Q: A lone tryptophan sits on a helix lined with charged residues in the anti-sigma factor antagonist from a Hydrogenedentes bacterium. That protein is the target, and the binder is a nanobody, each numbered sequentially along its chain.

Target: MSDKPLVSFDVRGAITVGQIEAGSVLDAMNVSQFGAQVGDYVKRNPGLRLLLDFGRVEYLSSAVLTELLRINQACKADGGDLKLCSLNKDIAKVFEITNLDKLFTIYSAPADEAVIKYARSLTIEAEETAWSHVQKDV

Starting nanobody: QVQLVESGGGLVQAEGSLRLSCLVSGDISSFDYMGWYRQAPGKQREFVARIDDEGDIKYADSVRGRFTISKDNSKKTLYLQMGSLQPEDTAVYYCRLITPRDYWGQGTQVTVSS

Modelled complex:
Amino acid sequence: MSDKPLVSFDVRGAITVGQIEAGSVLDAMNVSQFGAQVGDYVKRNPGLRLLLDFGRVEYLSSAVLTELLRINQACKADGGDLKLCSLNKDIAKVFEITNLDKLFTIYSAPADEAVIKYARSLTIEAEETAWSHVQKDV
Amino acid sequence: QVQLVESGGGLVQAEGSLRLSCLVSGDISSFDYMGWYRQAPGKQREFVARIDDEGDIKYADSVRGRFTISKDNSKKTLYLQMGSLQPEDTAVYYCRLITPRDYWGQGTQVTVSS
Repeated sequence: MSDKPLVSFDVRGAITVGQIEAGSVLDAMNVSQFGAQVGDYVKRNPGLRLLLDFGRVEYLSSAVLTELLRINQACKADGGDLKLCSLNKDIAKVFEITNLDKLFTIYSAPADEAVIKYARSLTIEAEETAWSHVQKDV
Repeated sequence: QVQLVESGGGLVQAEGSLRLSCLVSGDISSFDYMGWYRQAPGKQREFVARIDDEGDIKYADSVRGRFTISKDNSKKTLYLQMGSLQPEDTAVYYCRLITPRDYWGQGTQVTVSS
């Protein structure tokens, strides 16, 4: 294993961005290491709000889809969540064909915009719990 | 300037159906979320349903399976199809639009008689 990780994690407020660093290909040759690195991070961080950034990923194999499902289950089991962003057209089509687009929230925006949308979804959910609103006083 | 106008409320018997509409007027190029919220007399406002700009939909548990949210971007209209209505669904229903700013409609009354 090289000294270079397959995923780097950057905490952005309530959201943690996982930048996939595996080069342009995420496949059967590196899927076990990818799954282990993300899985270990999830275990160490209960309630993790994870955004995986696929901006550098050109190809992925079906083995990676299985790992993403396992990561998703691990996040939700600990009260967290997993969302994806920056899927290219070919990868997005794979998610559509396999119906995985129905299991994940996928932002079409790049990571910087996706983080803002993810954080706003958390604010909206918190408002709904507390029932505060900014613009209407009735 | 942006305005939200709800319509379609009224009186309906239990097990009945209503369809609420929310017309968005004004110049809107994009939004993050649109949704429906309701408030019964003496109760806190509660979430009903929300749809985002990616098409992801969330429902409150109390309405899942009975209510359907949808939008028509060409008509700038948000809908709430309400089926199997019960007296506890009686409330003022509010439309909400979230861009960088947060907009609310004035509400439409839904009354479900037994």

How do they meet?

A: The nanobody's framework covers that tryptophan, W131, while its CDR loops reach the target's helix from K117 to E128 and a loop around Y107. All structures and binding effects here are computed predictions, not measurements.

Q: What does the substitution R50F do in the binder's CDR2?

A: R50 rests against the target's I124 and forms a salt bridge with E128. The variant is predicted to bind far more weakly, and the model cannot place it reliably. Phenylalanine probably leaves E128 short of a positive partner.

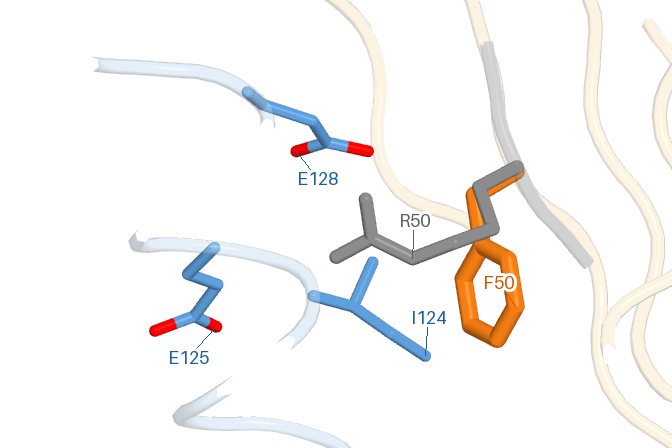
R50F on the earlier design's pose near I124, E125 and E128, with the old side chain gray, the new one orange and target residues blue. These views use one predicted model apiece and draw its polar contacts as dashes; some don't hold up in repeat predictions, and the text doesn't count them.

Q: And Y33D+Y103N?

A: Y33 in CDR1 lies against the target's R120, S121 and I124, while Y103 in CDR3 has no consistent contact. The pair underperforms in silico, with an uncertain pose. Aspartate may cover that surface poorly, though either substitution could be responsible.

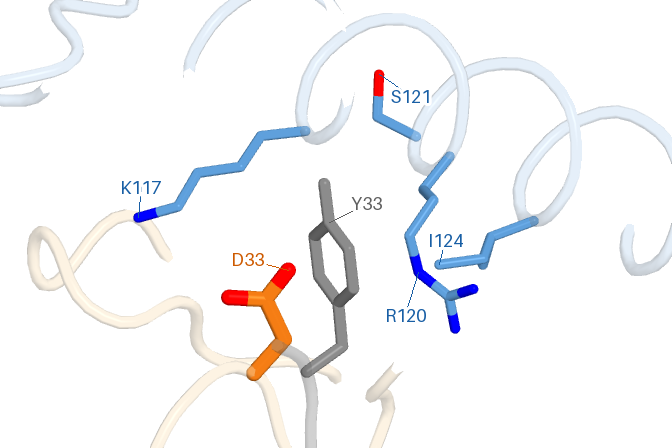
Y33D beside the target's K117, R120, S121 and I124.

Q: How does D52A+T99G fare?

A: D52 in CDR2 makes no lasting contact, and T99 in CDR3 only grazes the target's R120. The calculation favors this variant, which becomes the best design so far. A52 stays out of contact, but the G99 backbone hydrogen-bonds to R120, perhaps because glycine lets the loop settle closer. The binder's D32 replaces D53 in pairing with K117, and its K58 engages E128 as Y37 lets go. Neither substitution can take sole credit.

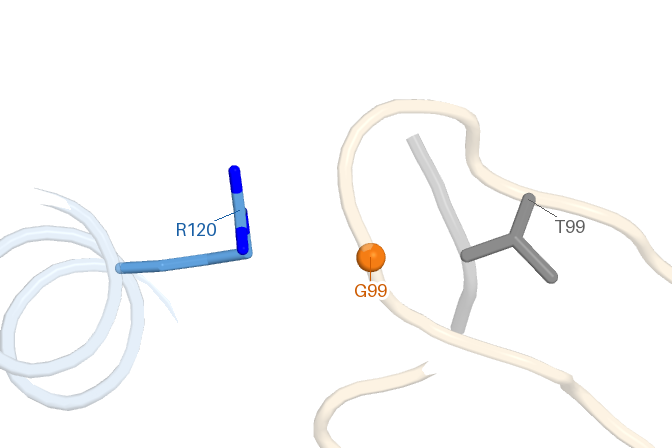
T99G beside the target's R120.

Q: What about R50K+E54T, both in CDR2?

A: R50 touches the target's I124 and pairs with E128, and E54 leans on Y107. This variant is expected to be a stronger binder and becomes the best design so far. K50 keeps the salt bridge, and T54 touches both T105 and Y107. The binder's Y37 regains E128, K58 releases it, and the F31 backbone hydrogen-bonds to K117. Retained charge and a snugger loop fit may both contribute.

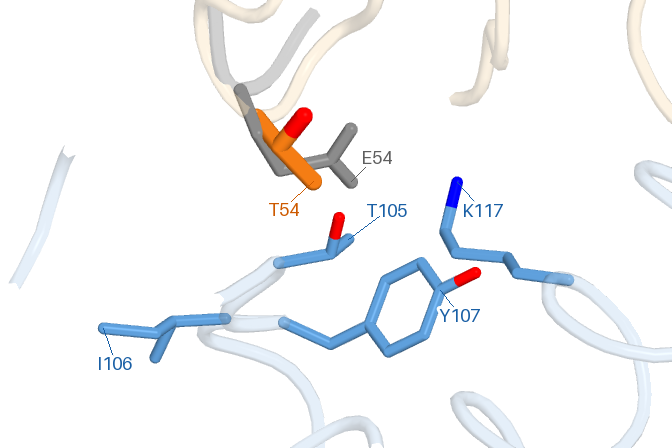
E54T among the target's T105, I106, Y107 and K117.

Q: What happens with D32W in CDR1?

A: D32 forms salt bridges with the target's K117 and R120. By the model, the variant is less likely to bind. Tryptophan lies against I116, K117 and R120, but both bridges go, as does the F31 hydrogen bond. Added surface apparently cannot replace the charge.

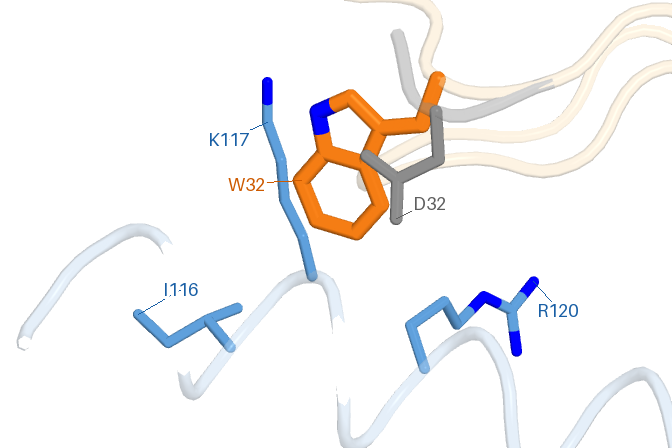
D32W near the target's I116, K117 and R120.

Q: And Y33M?

A: Y33 now rests on the target's S121. Methionine outperforms it in silico, giving a new best design so far. M33 keeps that contact, while the binder's D56 packs against T105 and its I98 against R120, although the F31 hydrogen bond is lost. A slimmer, flexible side chain may let its neighbors settle.

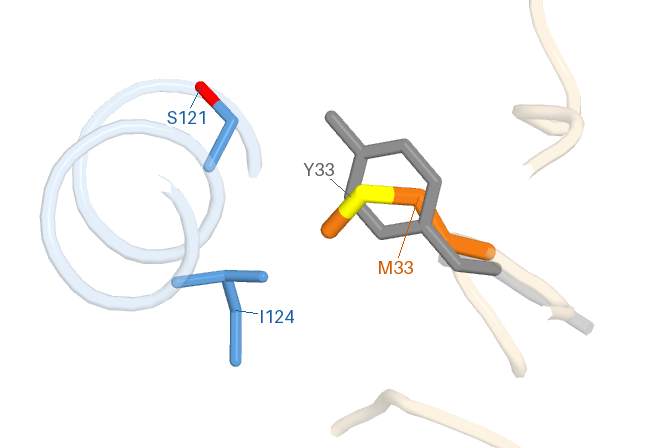
Y33M beside the target's S121 and I124.

Q: What comes of T54A?

A: T54 sits against the target's T105 and Y107. Weaker binding is predicted. Alanine only brushes T105 and I106, and K117 loses its salt bridges to the binder's D32 and D53, the latter having re-formed by this stage. Alanine is probably too small to brace CDR2.

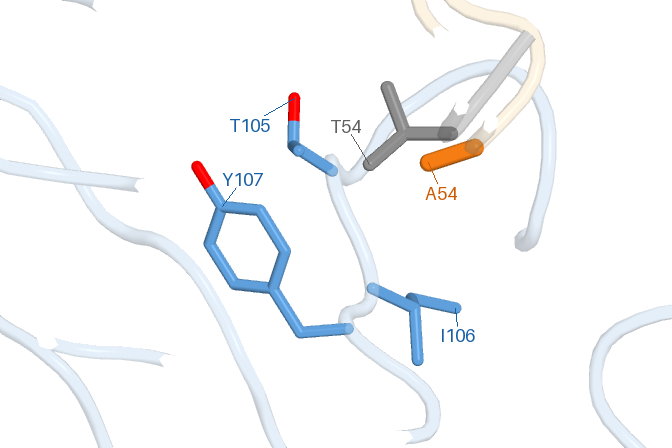
T54A near the target's T105, I106 and Y107.

Q: How about F31P+I98K?

A: F31 in CDR1 skims the target's K117, and I98 in CDR3 lies against R120 and I124. The calculation strongly disfavors the pair and finds no dependable pose. Proline could distort CDR1, or lysine could repel R120.

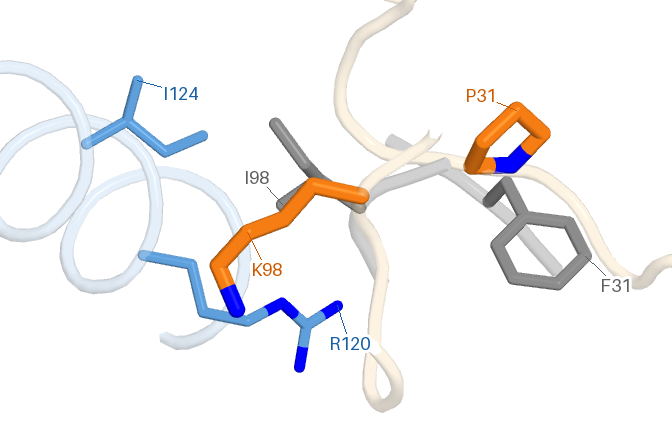
The I98K+F31P variant, with the target's R120 and I124.

Q: What does D32N+T54V do?

A: D32 pairs with the target's K117 and R120, and T54 contacts T105 and Y107. This variant is expected to be a much weaker binder, and its placement is uncertain. Both substitutions roughly preserve shape, so the lost charge, the lost hydroxyl or both may be responsible.

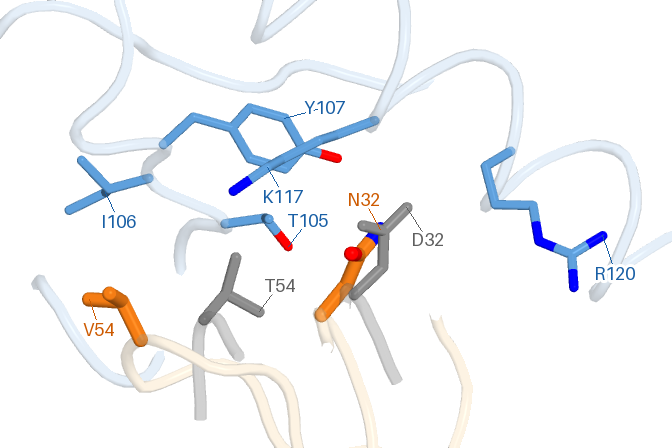
D32N+T54V with the target's T105, I106, Y107, K117 and R120.

Q: And T54V alone?

A: With only threonine's contacts to T105 and Y107 at stake, the variant still underperforms in silico, though less severely. Valine just grazes the target's I106, and the binder's D53 loses its bridge to K117. Threonine's hydroxyl seems to matter, although no hydrogen bond from it is evident. The comparison also suggests that D32N adds harm of its own.

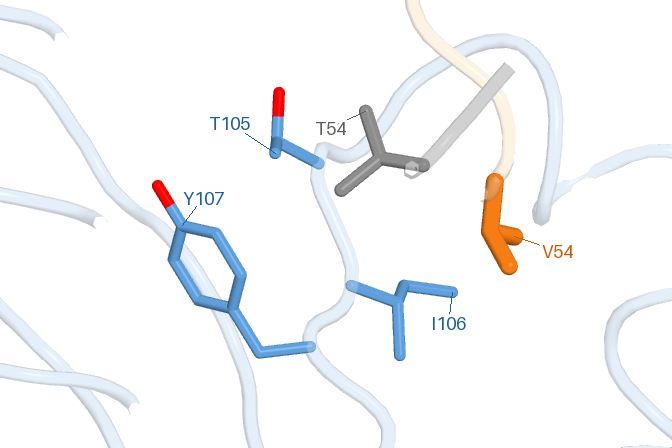
T54V near the target's T105, I106 and Y107.

Q: What about R96L+G99R in CDR3?

A: R96 forms a salt bridge with the target's E127, and the G99 backbone bonds to R120. Binding is far less likely, by the model, and no clear pose emerges. Leucine cannot pair with E127, and arginine brings bulk and like charge toward R120, so either could hurt.

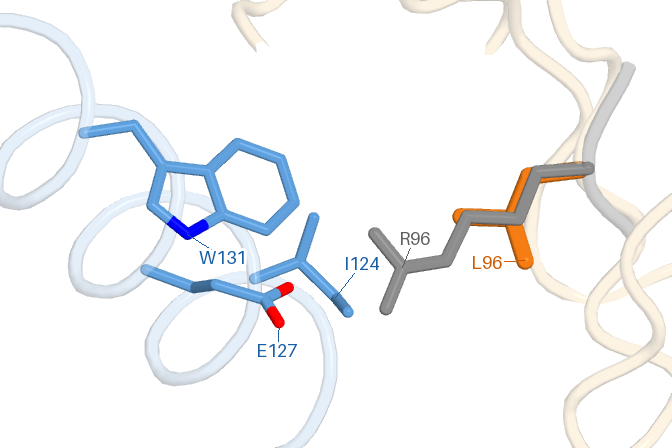
R96L on the earlier design's pose, near the target's I124, E127 and W131.

Q: How does T54Y compare?

A: Against threonine, which touches both T105 and Y107 on the target, tyrosine is disfavored by the calculation. It reaches only Y107. Although it has a hydroxyl, its long ring probably fits this spot less well.

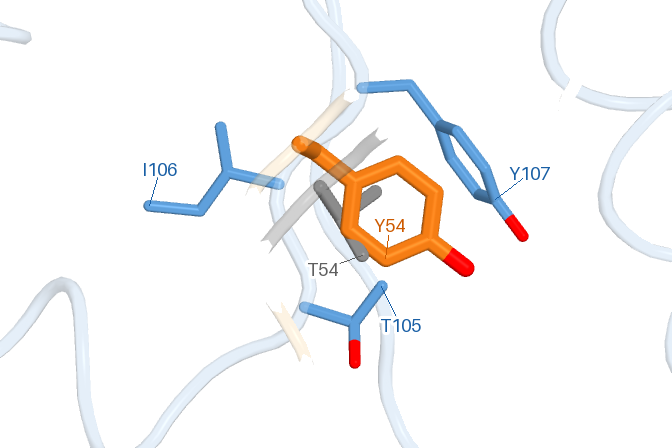
T54Y near the target's T105, I106 and Y107.

Q: And K50M+R96F?

A: K50 pairs with the target's E128, and R96 with E127. The variant is predicted to bind much more weakly, with no trustworthy pose. Two adjacent glutamates would face hydrophobic side chains, a likely penalty that echoes R50F.

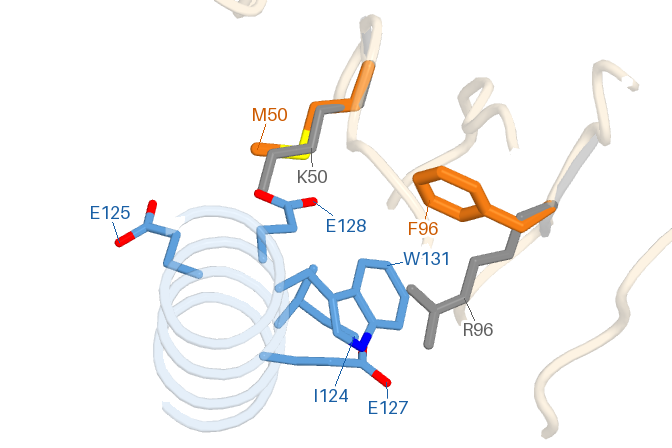
K50M+R96F on the earlier design's pose, with the target's I124, E125, E127, E128 and W131.

Q: What happens with D32K+K50R?

A: D32 bridges the target's K117 and R120, while K50 bridges E128. The pair underperforms by a wide margin in silico and cannot be placed with confidence. Arginine at 50 pairs with E128 in earlier designs, so suspicion falls mainly on K32, which would face two positive residues.

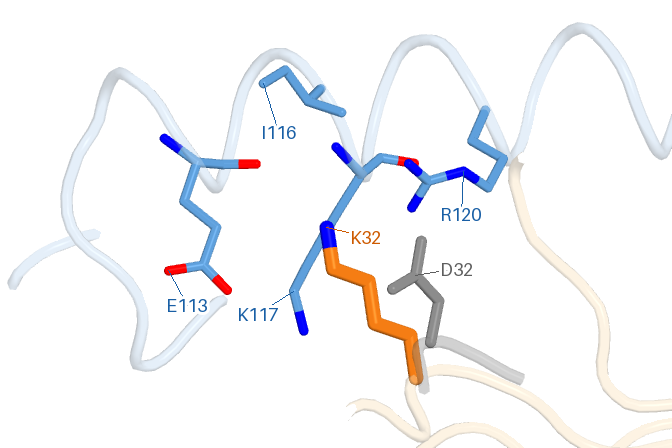
D32K on the earlier design's pose, near the target's E113, I116, K117 and R120.

Q: What about I98W?

A: I98 nestles against the target's R120 and I124. The model makes this variant a much less likely binder. Tryptophan touches the same two residues, but the binder's D32 no longer packs against K117 and R120, nor Y37 against E128. The large ring may wedge the surfaces apart.

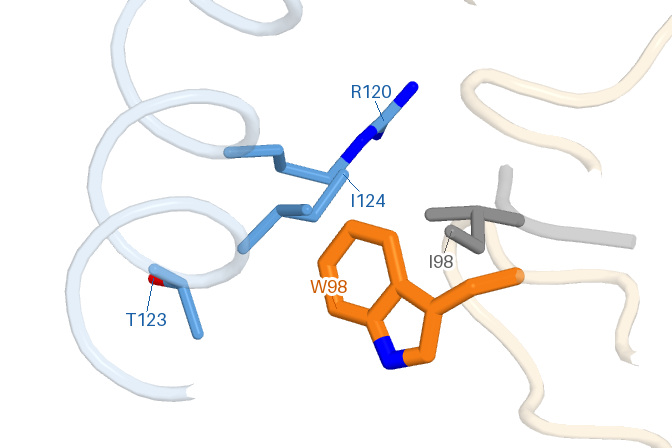
I98W beside the target's R120, T123 and I124.

Q: And T54S+R96S?

A: T54 contacts the target's T105 and Y107, and R96 pairs with E127. Far weaker binding is predicted, without a settled pose. Serine keeps a hydroxyl at 54 but drops a methyl, and at 96 it cannot form a salt bridge. Their separate costs are unknown.

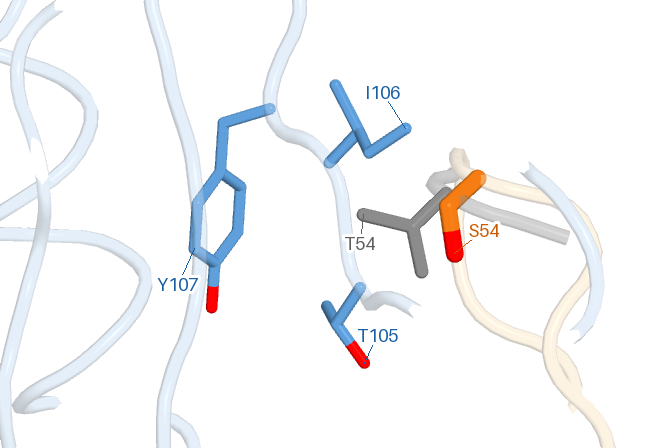
T54S on the earlier design's pose, near the target's T105, I106 and Y107.

Q: Which design is best overall?

A: The one carrying Y33M+R50K+D52A+E54T+T99G. It is predicted to bind far more tightly than the starting nanobody, with a confidently modelled interface.

Final nanobody: QVQLVESGGGLVQAEGSLRLSCLVSGDISSFDMMGWYRQAPGKQREFVAKIADTGDIKYADSVRGRFTISKDNSKKTLYLQMGSLQPEDTAVYYCRLIGPRDYWGQGTQVTVSS

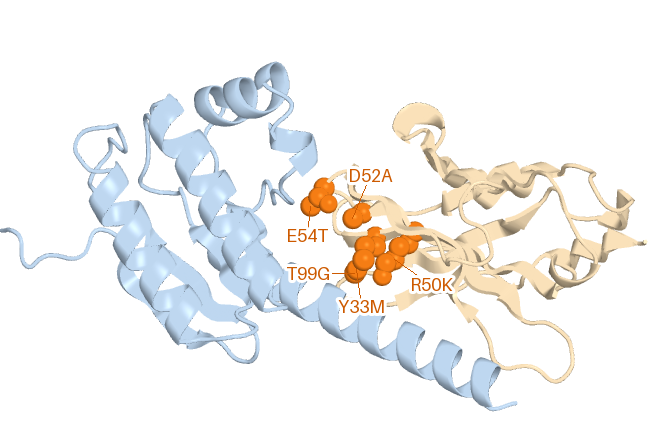
The final complex, with the target pale blue, the binder pale orange and side chains that differ from the start as orange spheres.

Q: What does this target want from a binder?

A: The predictions favor matching the charges along its helix. The binder's acidic D32 and D53 meet K117, with D32 also holding R120, while its basic K50 and R96 meet E128 and E127. The case for charge is clearest at 32 and 50, since R96 changes only alongside other substitutions.

Around those pairs, the predictions favor modest side chains: methionine at 33 against S121, isoleucine at 98 against R120 and I124, and threonine at 54 against T105 and Y107. Glycine at 99, favored together with alanine at 52, offers its backbone to R120. Framework residues Y37, Q44, R45 and W104 cover the target's W131, though no variant tests them.

The calculation disfavors removing or reversing the paired charges, putting bulky rings at 32, 50, 54 or 98, and trading T54 for a small nonpolar residue.